Designing a minibinder against UbiX

The target is the flavin prenyltransferase UbiX from Bacteroidota.

Target sequence: MKIVVAVTAASGALYARLCLEQLLRAEEVSEIALVYSTHASEVADFEGVTMPEDPRIRIFDNDDLFAPPASGSADYDAMAVVPCSVGTLGRIACGVSQSLIERAADVMLKERRRLVLVVRETPLSLIHLRNMTALTEAGAVVLPASPGFYARPSSVEELCRSVAERVTALLGISGPRYRWTGEGRSAGRNDSDSEK

Starting binder: GPSPVLRRLQRRFDRLKGRYRKILAKFKKLKAMYKDAKRRGASRAEINELRRAVAAKRRENQRMAQRTFRAEDAVKRAQ

Computed backbone of the complex, before any changes:
Amino acid sequence: MKIVVAVTAASGALYARLCLEQLLRAEEVSEIALVYSTHASEVADFEGVTMPEDPRIRIFDNDDLFAPPASGSADYDAMAVVPCSVGTLGRIACGVSQSLIERAADVMLKERRRLVLVVRETPLSLIHLRNMTALTEAGAVVLPASPGFYARPSSVEELCRSVAERVTALLGISGPRYRWTGEGRSAGRNDSDSEK
Amino acid sequence: GPSPVLRRLQRRFDRLKGRYRKILAKFKKLKAMYKDAKRRGASRAEINELRRAVAAKRRENQRMAQRTFRAEDAVKRAQ
Repeated sequence: MKIVVAVTAASGALYARLCLEQLLRAEEVSEIALVYSTHASEVADFEGVTMPEDPRIRIFDNDDLFAPPASGSADYDAMAVVPCSVGTLGRIACGVSQSLIERAADVMLKERRRLVLVVRETPLSLIHLRNMTALTEAGAVVLPASPGFYARPSSVEELCRSVAERVTALLGISGPRYRWTGEGRSAGRNDSDSEK
Repeated sequence: GPSPVLRRLQRRFDRLKGRYRKILAKFKKLKAMYKDAKRRGASRAEINELRRAVAAKRRENQRMAQRTFRAEDAVKRAQ
């Protein structure tokens, strides 16, 4: 599978790192097209987050509007925007295709391919909610960066992994799963939320 | 074979795409100069000049991309 990962300038660059790491562990992933929005690298630097390096990761310039992710014939199977700023959300919802990220997202929508938007913003305005509604109607998955505490994480990384694991599952990547055994383990967790 | 209209549209698209690639190459070089100036701790004046030049080149790149998109669409409609 060929995956587009777009990193935008919203808090939570760690979610992007964790998603990339999980994708790199998947044998079915042959290429990751990585695209940063204009200020995304600055946010990552501020948060102390570095992204993995791997031969399967190809970095494209967000200003290169004819790079492969902008073409349906380049056969990218799925796309995640992680984290997704509300500005990026709005531009995708309105069909504004002035960047590679926006054009790649448009390709996913019109080809009816998986598009996962890991929105990070609080609080949300009515405009943000309306844009999320429109993108959901268009076939995208809006997945807020709302980490789970039921696994009792002992680190920020472990906490954020709950979101990253959900993202990779929604992209169609096989991953580890916990199975409920009936033993009463997974204290504080119901099985419907065990998608690790 | 392709009609004379389709061949004309294809040539226009190819020309615009070539010009776009040249603008993009200059834009990438200018962005690299800006990043290097920031890493070196260059003067505020040099950094501000490069920032403005990057912003101007970004707008030029976007305008050329839109022209190139329209030419691509014209080819697709004529097919």

Every structure and outcome here is a computer model's prediction, and none is measured in a laboratory.

The starting binder is the first incumbent, the design to beat. Its T68 rests against target F66, and its E72 forms a salt bridge with target R103. What do T68->Y and E72->V, both in helix 2, do?

Prediction: The mutant is much less likely to bind, by the model, which cannot place it reliably. Crowding by tyrosine or loss of the charge pair could be responsible.

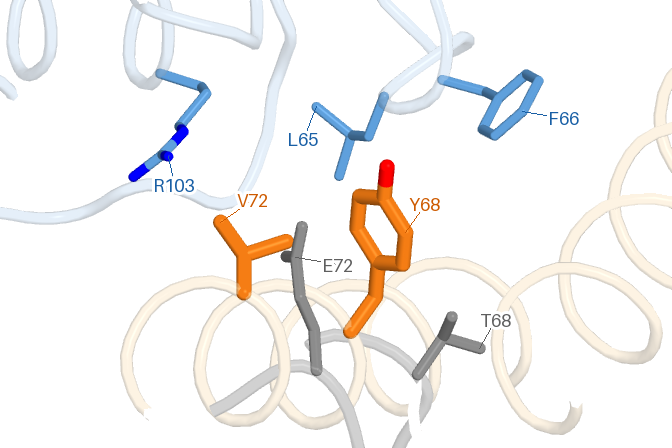
T68->Y and E72->V beside target L65, F66 and R103, with old side chains gray, new ones orange and target residues blue. These views use one predicted model apiece and draw its polar contacts as dashes; the text counts only contacts that most of the models share.

Binder Q62, in helix 2, only grazes target Q98. What if Q62->R accompanies E72->I, which replaces the partner of target R103?

Prediction: Modelled binding is about the same, and the incumbent stays. R62 still just brushes Q98, while I72 makes no lasting contact. The salt bridge looks dispensable, casting suspicion on T68->Y in the previous mutant.

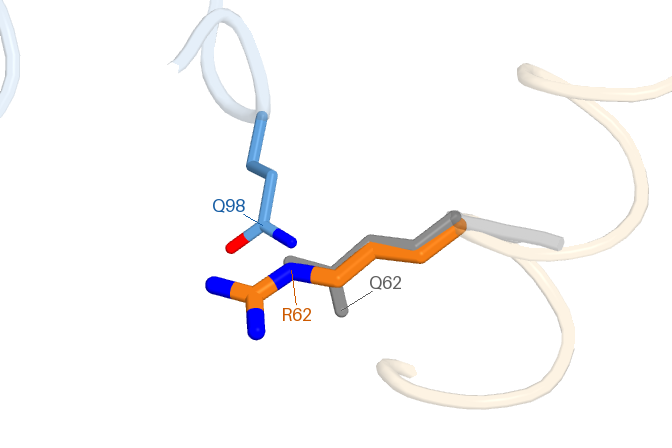
Q62->R beside target Q98.

Binder A65, in helix 2, lies against target L65. How does A65->P fare?

Prediction: This is a predicted loss, with no dependable bound arrangement. Proline lacks the backbone hydrogen that a helix uses for bonding, so it probably distorts this stretch.

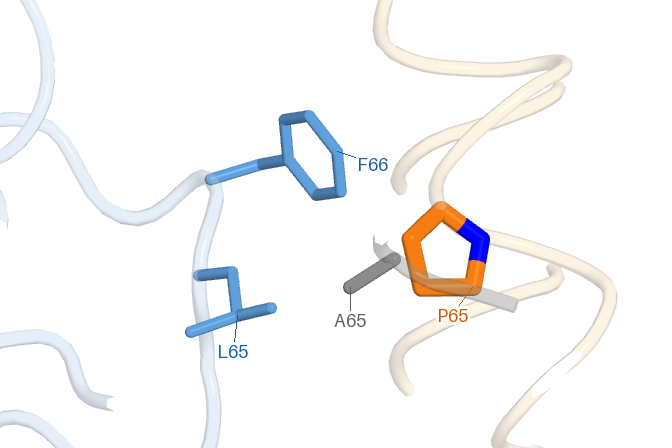
A65->P near target L65 and F66.

In helix 2, binder R58 pairs with the charge of target D63, and Q62 skims target Q98. What follows from R58->W with Q62->S?

Prediction: Expected binding hardly changes, and neither mutation is kept. Neither new residue holds a contact, and binder Y20, F27 and K31 each lose one. Other contacts may compensate: binder K17 meets target F66, while binder R21 and K28 form salt bridges with target D64 and D61, respectively.

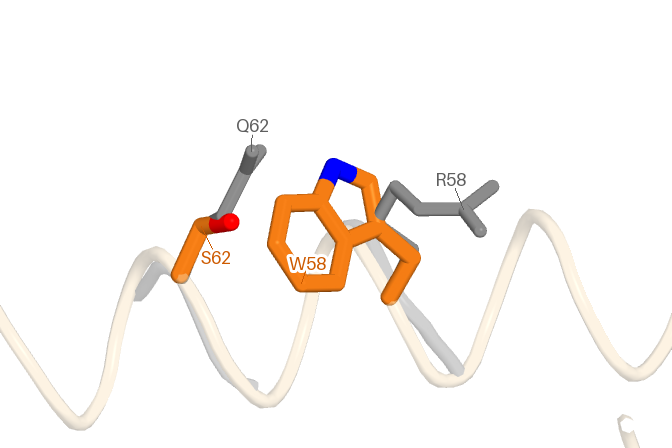
R58->W and Q62->S, with the old binder laid onto the new pose.

Binder F27, in helix 1, touches target D63, and E72 pairs with target R103. What is the effect of F27->Y with E72->K?

Prediction: By the model, binding is less likely, and no clear placement emerges. Lysine may be repelled by R103, or the added hydroxyl may fit poorly near D63; this mutant cannot separate the two.

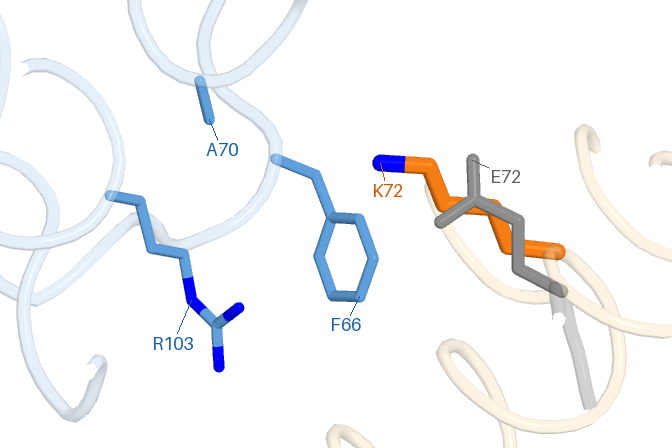
E72->K near target F66, A70 and R103.

Binder Y20, in helix 1, hydrogen bonds to the backbone of target D63 and L65 and leans on target F66. What does Y20->F do?

Prediction: The model finds little difference, so Y20 stays. Phenylalanine gives up the hydrogen bonds but contacts target D64 and F66, and binder K17 also reaches F66. The ring seems to matter more than its hydroxyl.

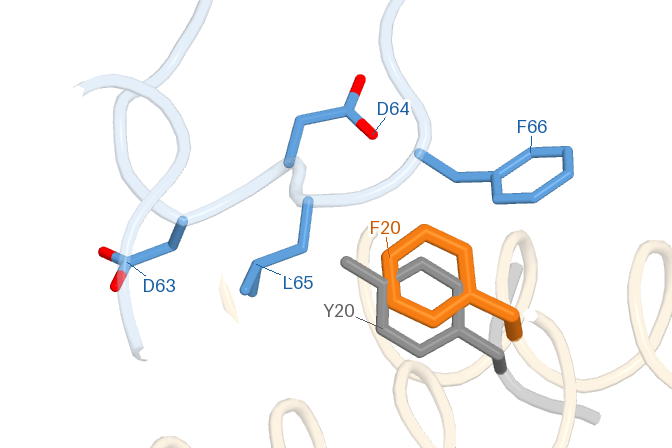
Y20->F among target D63, D64, L65 and F66.

One turn along helix 1, binder L24 sits against target D64. How does L24->Y compare?

Prediction: The mutant is predicted to bind much more tightly and becomes the incumbent. Y24 lies across target D61, D63 and D64 and hydrogen bonds to D61, while binder Q66 gains a hydrogen bond to the backbone of target S97. A broad ring with a polar tip probably suits this acidic loop by covering it while offering a carboxylate a partner.

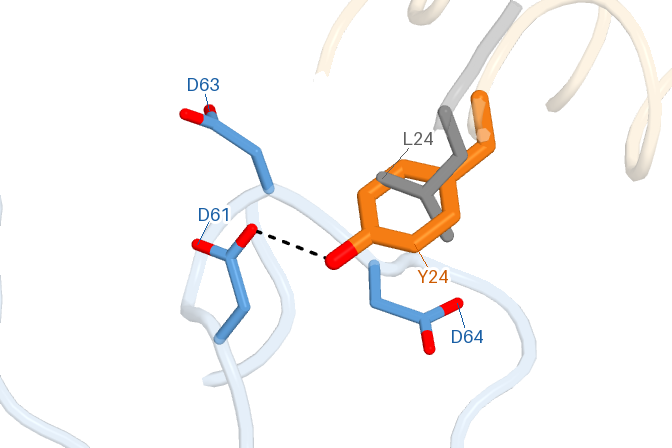
L24->Y beside target D61, D63 and D64.

Binder Y24 now spans those three aspartates, and binder A65 touches target L65. What happens with Y24->R and A65->L?

Prediction: A large predicted loss leaves the incumbent in place. R24 forms salt bridges with all three aspartates, and the new leucine contacts target L65 and F66. Although binder K17 and K28 gain contacts, Y20, F27 and K31 each lose one, and binder K76 approaches the like charge of target K110. Either mutation might disturb the fit more than the added salt bridges can repay.

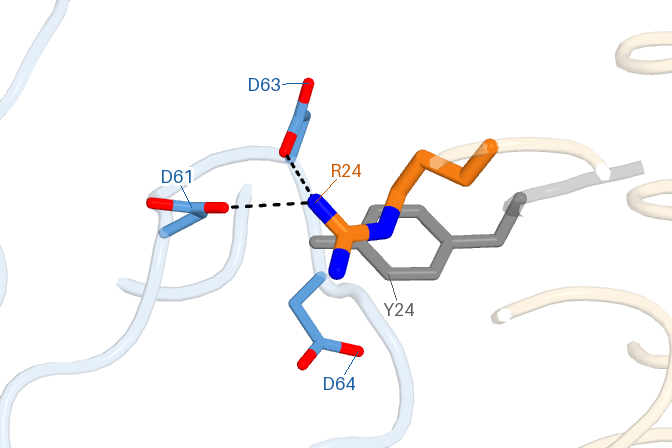
Y24->R beside target D61, D63 and D64.

Binder F27 contacts target D63, while F69, in helix 2, sits among target L65, F66 and R103. What comes of F27->L with F69->W?

Prediction: The predicted gain is large, and this mutant becomes the incumbent. L27 still touches D63, and binder R58 now presses against that aspartate too. W69 keeps the old contacts, adds target S97 and hydrogen bonds to the backbone of target L65. Tryptophan's larger ring and NH donor offer a plausible explanation, though neither mutation is tested alone.

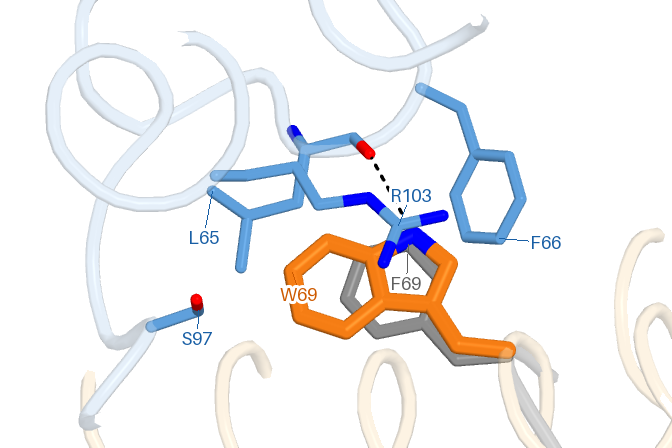
F69->W among target L65, F66, S97 and R103.

In this incumbent, binder Q62 lies against target Q98 and hydrogen bonds to its backbone, while Y24 covers the acidic loop. How do Y24->R and Q62->S fare together?

Prediction: The mutant is expected to bind far more weakly and is set aside. R24 touches target D61 and D64, with a salt bridge to D61, but misses D63. S62 scarcely reaches target L65 and Q98. Both mutants carrying R24 fare badly, suggesting that charge cannot replace the ring, although each has a second mutation.

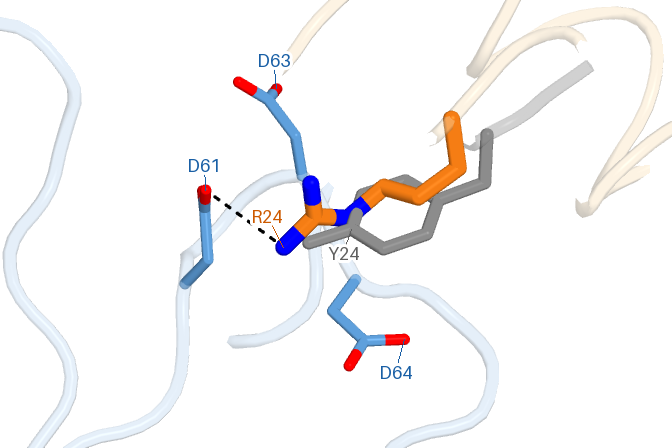
Y24->R with target D61, D63 and D64.

Binder A65 still rests on target L65. What does A65->S do?

Prediction: Binding becomes much less likely, by the model. The binder adopts a different pose, in which S65 hydrogen bonds to target D64. Together with the proline and leucine mutants, this suggests that the position suits a small, nonpolar residue that favors a helix.

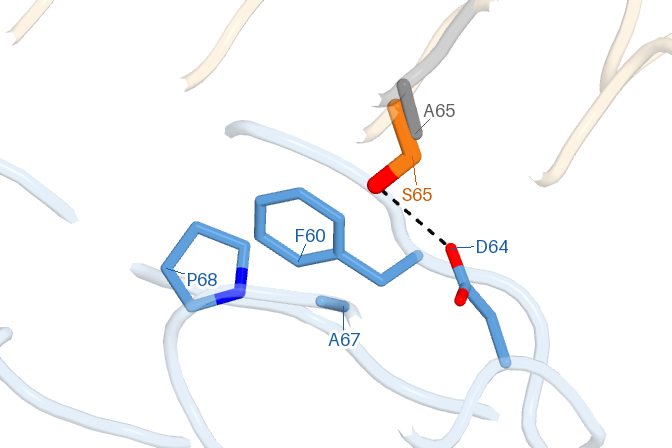
A65->S near target F60, D64, A67 and P68, with the old binder laid onto the new pose.

Binder L27 lies against target D63. What is the result of L27->Y?

Prediction: Computed binding is much weaker, so leucine stays. Y27 keeps the contact and adds a hydrogen bond to D63, but binder R58 loses its packing against D63, as does Q62 against target Q98. The longer side chain may ease helix 2 away from the target, costing more than the new bond provides.

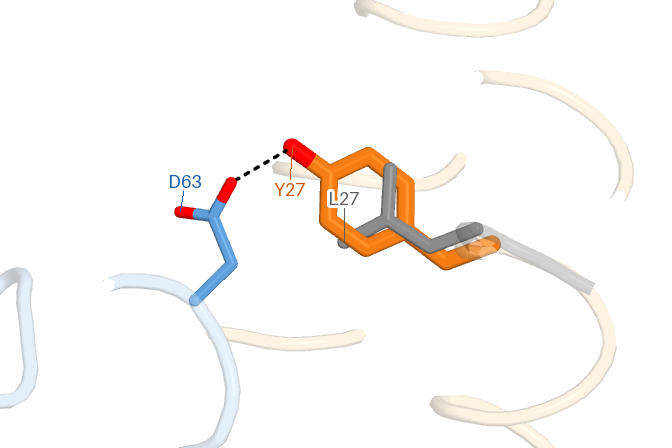
L27->Y beside target D63.

Binder Y20 hydrogen bonds to the backbone of target D63 and L65 and nestles against L65 and F66. In helix 2, Q66 bonds to the backbone of target S97. What about Y20->R with Q66->V?

Prediction: This pair brings a large predicted loss, and the model settles on no trustworthy arrangement. Removing the aromatic ring or the glutamine's hydrogen bond could explain it, but there are no reliable contacts to tell which.

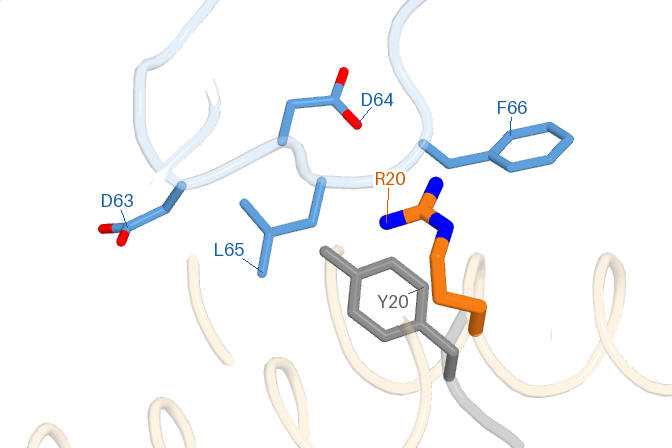
Y20->R among target D63, D64, L65 and F66.

In helix 1, binder K17 touches target F66, while M33 has no regular partner on the target. What do K17->M and M33->Q change?

Prediction: Modelled binding stays roughly level, and the incumbent remains. M17 touches F66 as lysine does, and Q33 stays out of contact. The contact at position 17 probably relies on a flexible hydrocarbon stretch more than on charge.

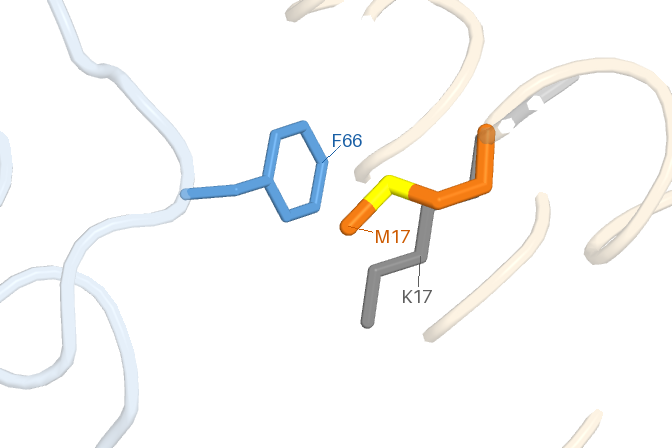
K17->M beside target F66.

Binder Y20 and Q66 both hydrogen bond to the target backbone, with Y20 also resting on target L65 and F66. How does Y20->W with Q66->N compare?

Prediction: The mutant is predicted to bind much more weakly and is dropped. W20 still touches L65 and F66 but forms neither backbone bond, and N66 holds no contact. The binder shifts: its Y24, Q62 and E72 find new contacts, but Y24 lets go of target D61 and L27 leaves target D63. The bulkier ring, the shorter amide or both may drive the movement.

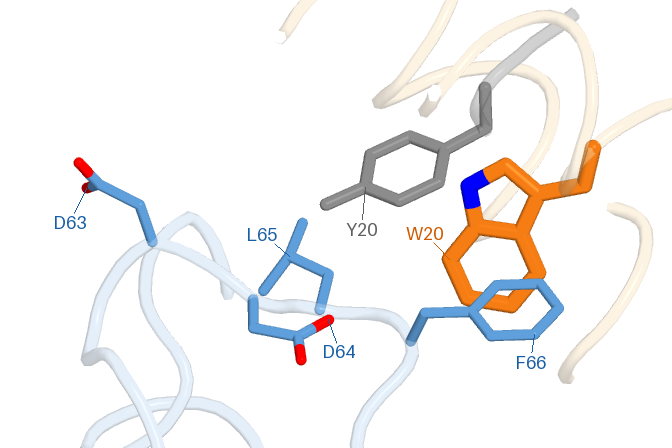
Y20->W among target D63, D64, L65 and F66.

The best design overall carries L24->Y, F27->L and F69->W. It is predicted to bind far more tightly than the start, and its interface is modelled with confidence.

Final binder: GPSPVLRRLQRRFDRLKGRYRKIYAKLKKLKAMYKDAKRRGASRAEINELRRAVAAKRRENQRMAQRTWRAEDAVKRAQ

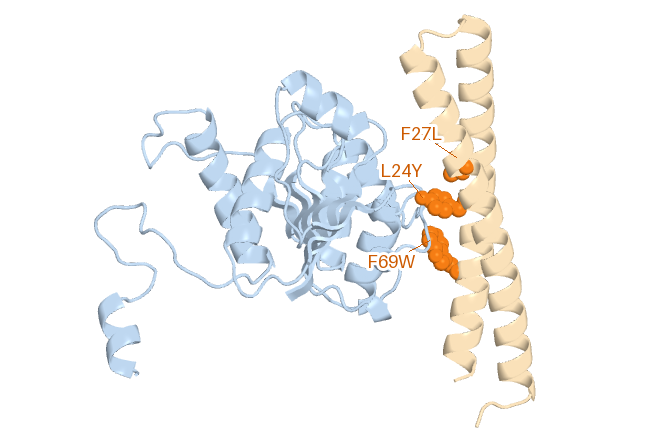
The final complex, with the target pale blue, the binder pale orange and side chains that differ from the start as orange spheres.

The predictions favor a binder that fits closely around the target loop from D61 to F66 and reaches target S97 and Q98. Aromatic binder residues carry much of this interface: tyrosine at 24 across the aspartates, tyrosine or phenylalanine at 20 against target F66, and tryptophan at 69, introduced together with leucine at 27. Alanine suits binder position 65. Around these, binder K31 and R58 supply salt bridges, and N61, Q62 and Q66 bond to the target backbone, although R58 and Q62 are replaceable in the starting design. The charges at binder positions 17 and 72 appear optional.

The model disfavors proline or serine at binder position 65 and tyrosine at 27. On the less certain evidence of paired mutations, it also disfavors arginine at 20 or 24, tryptophan at 20, shorter side chains at 66, added bulk at 65 or 68, and lysine at 72. Acidic as the loop is, extra salt bridges and hydrogen bonds do not appear to make up for a disturbed fit.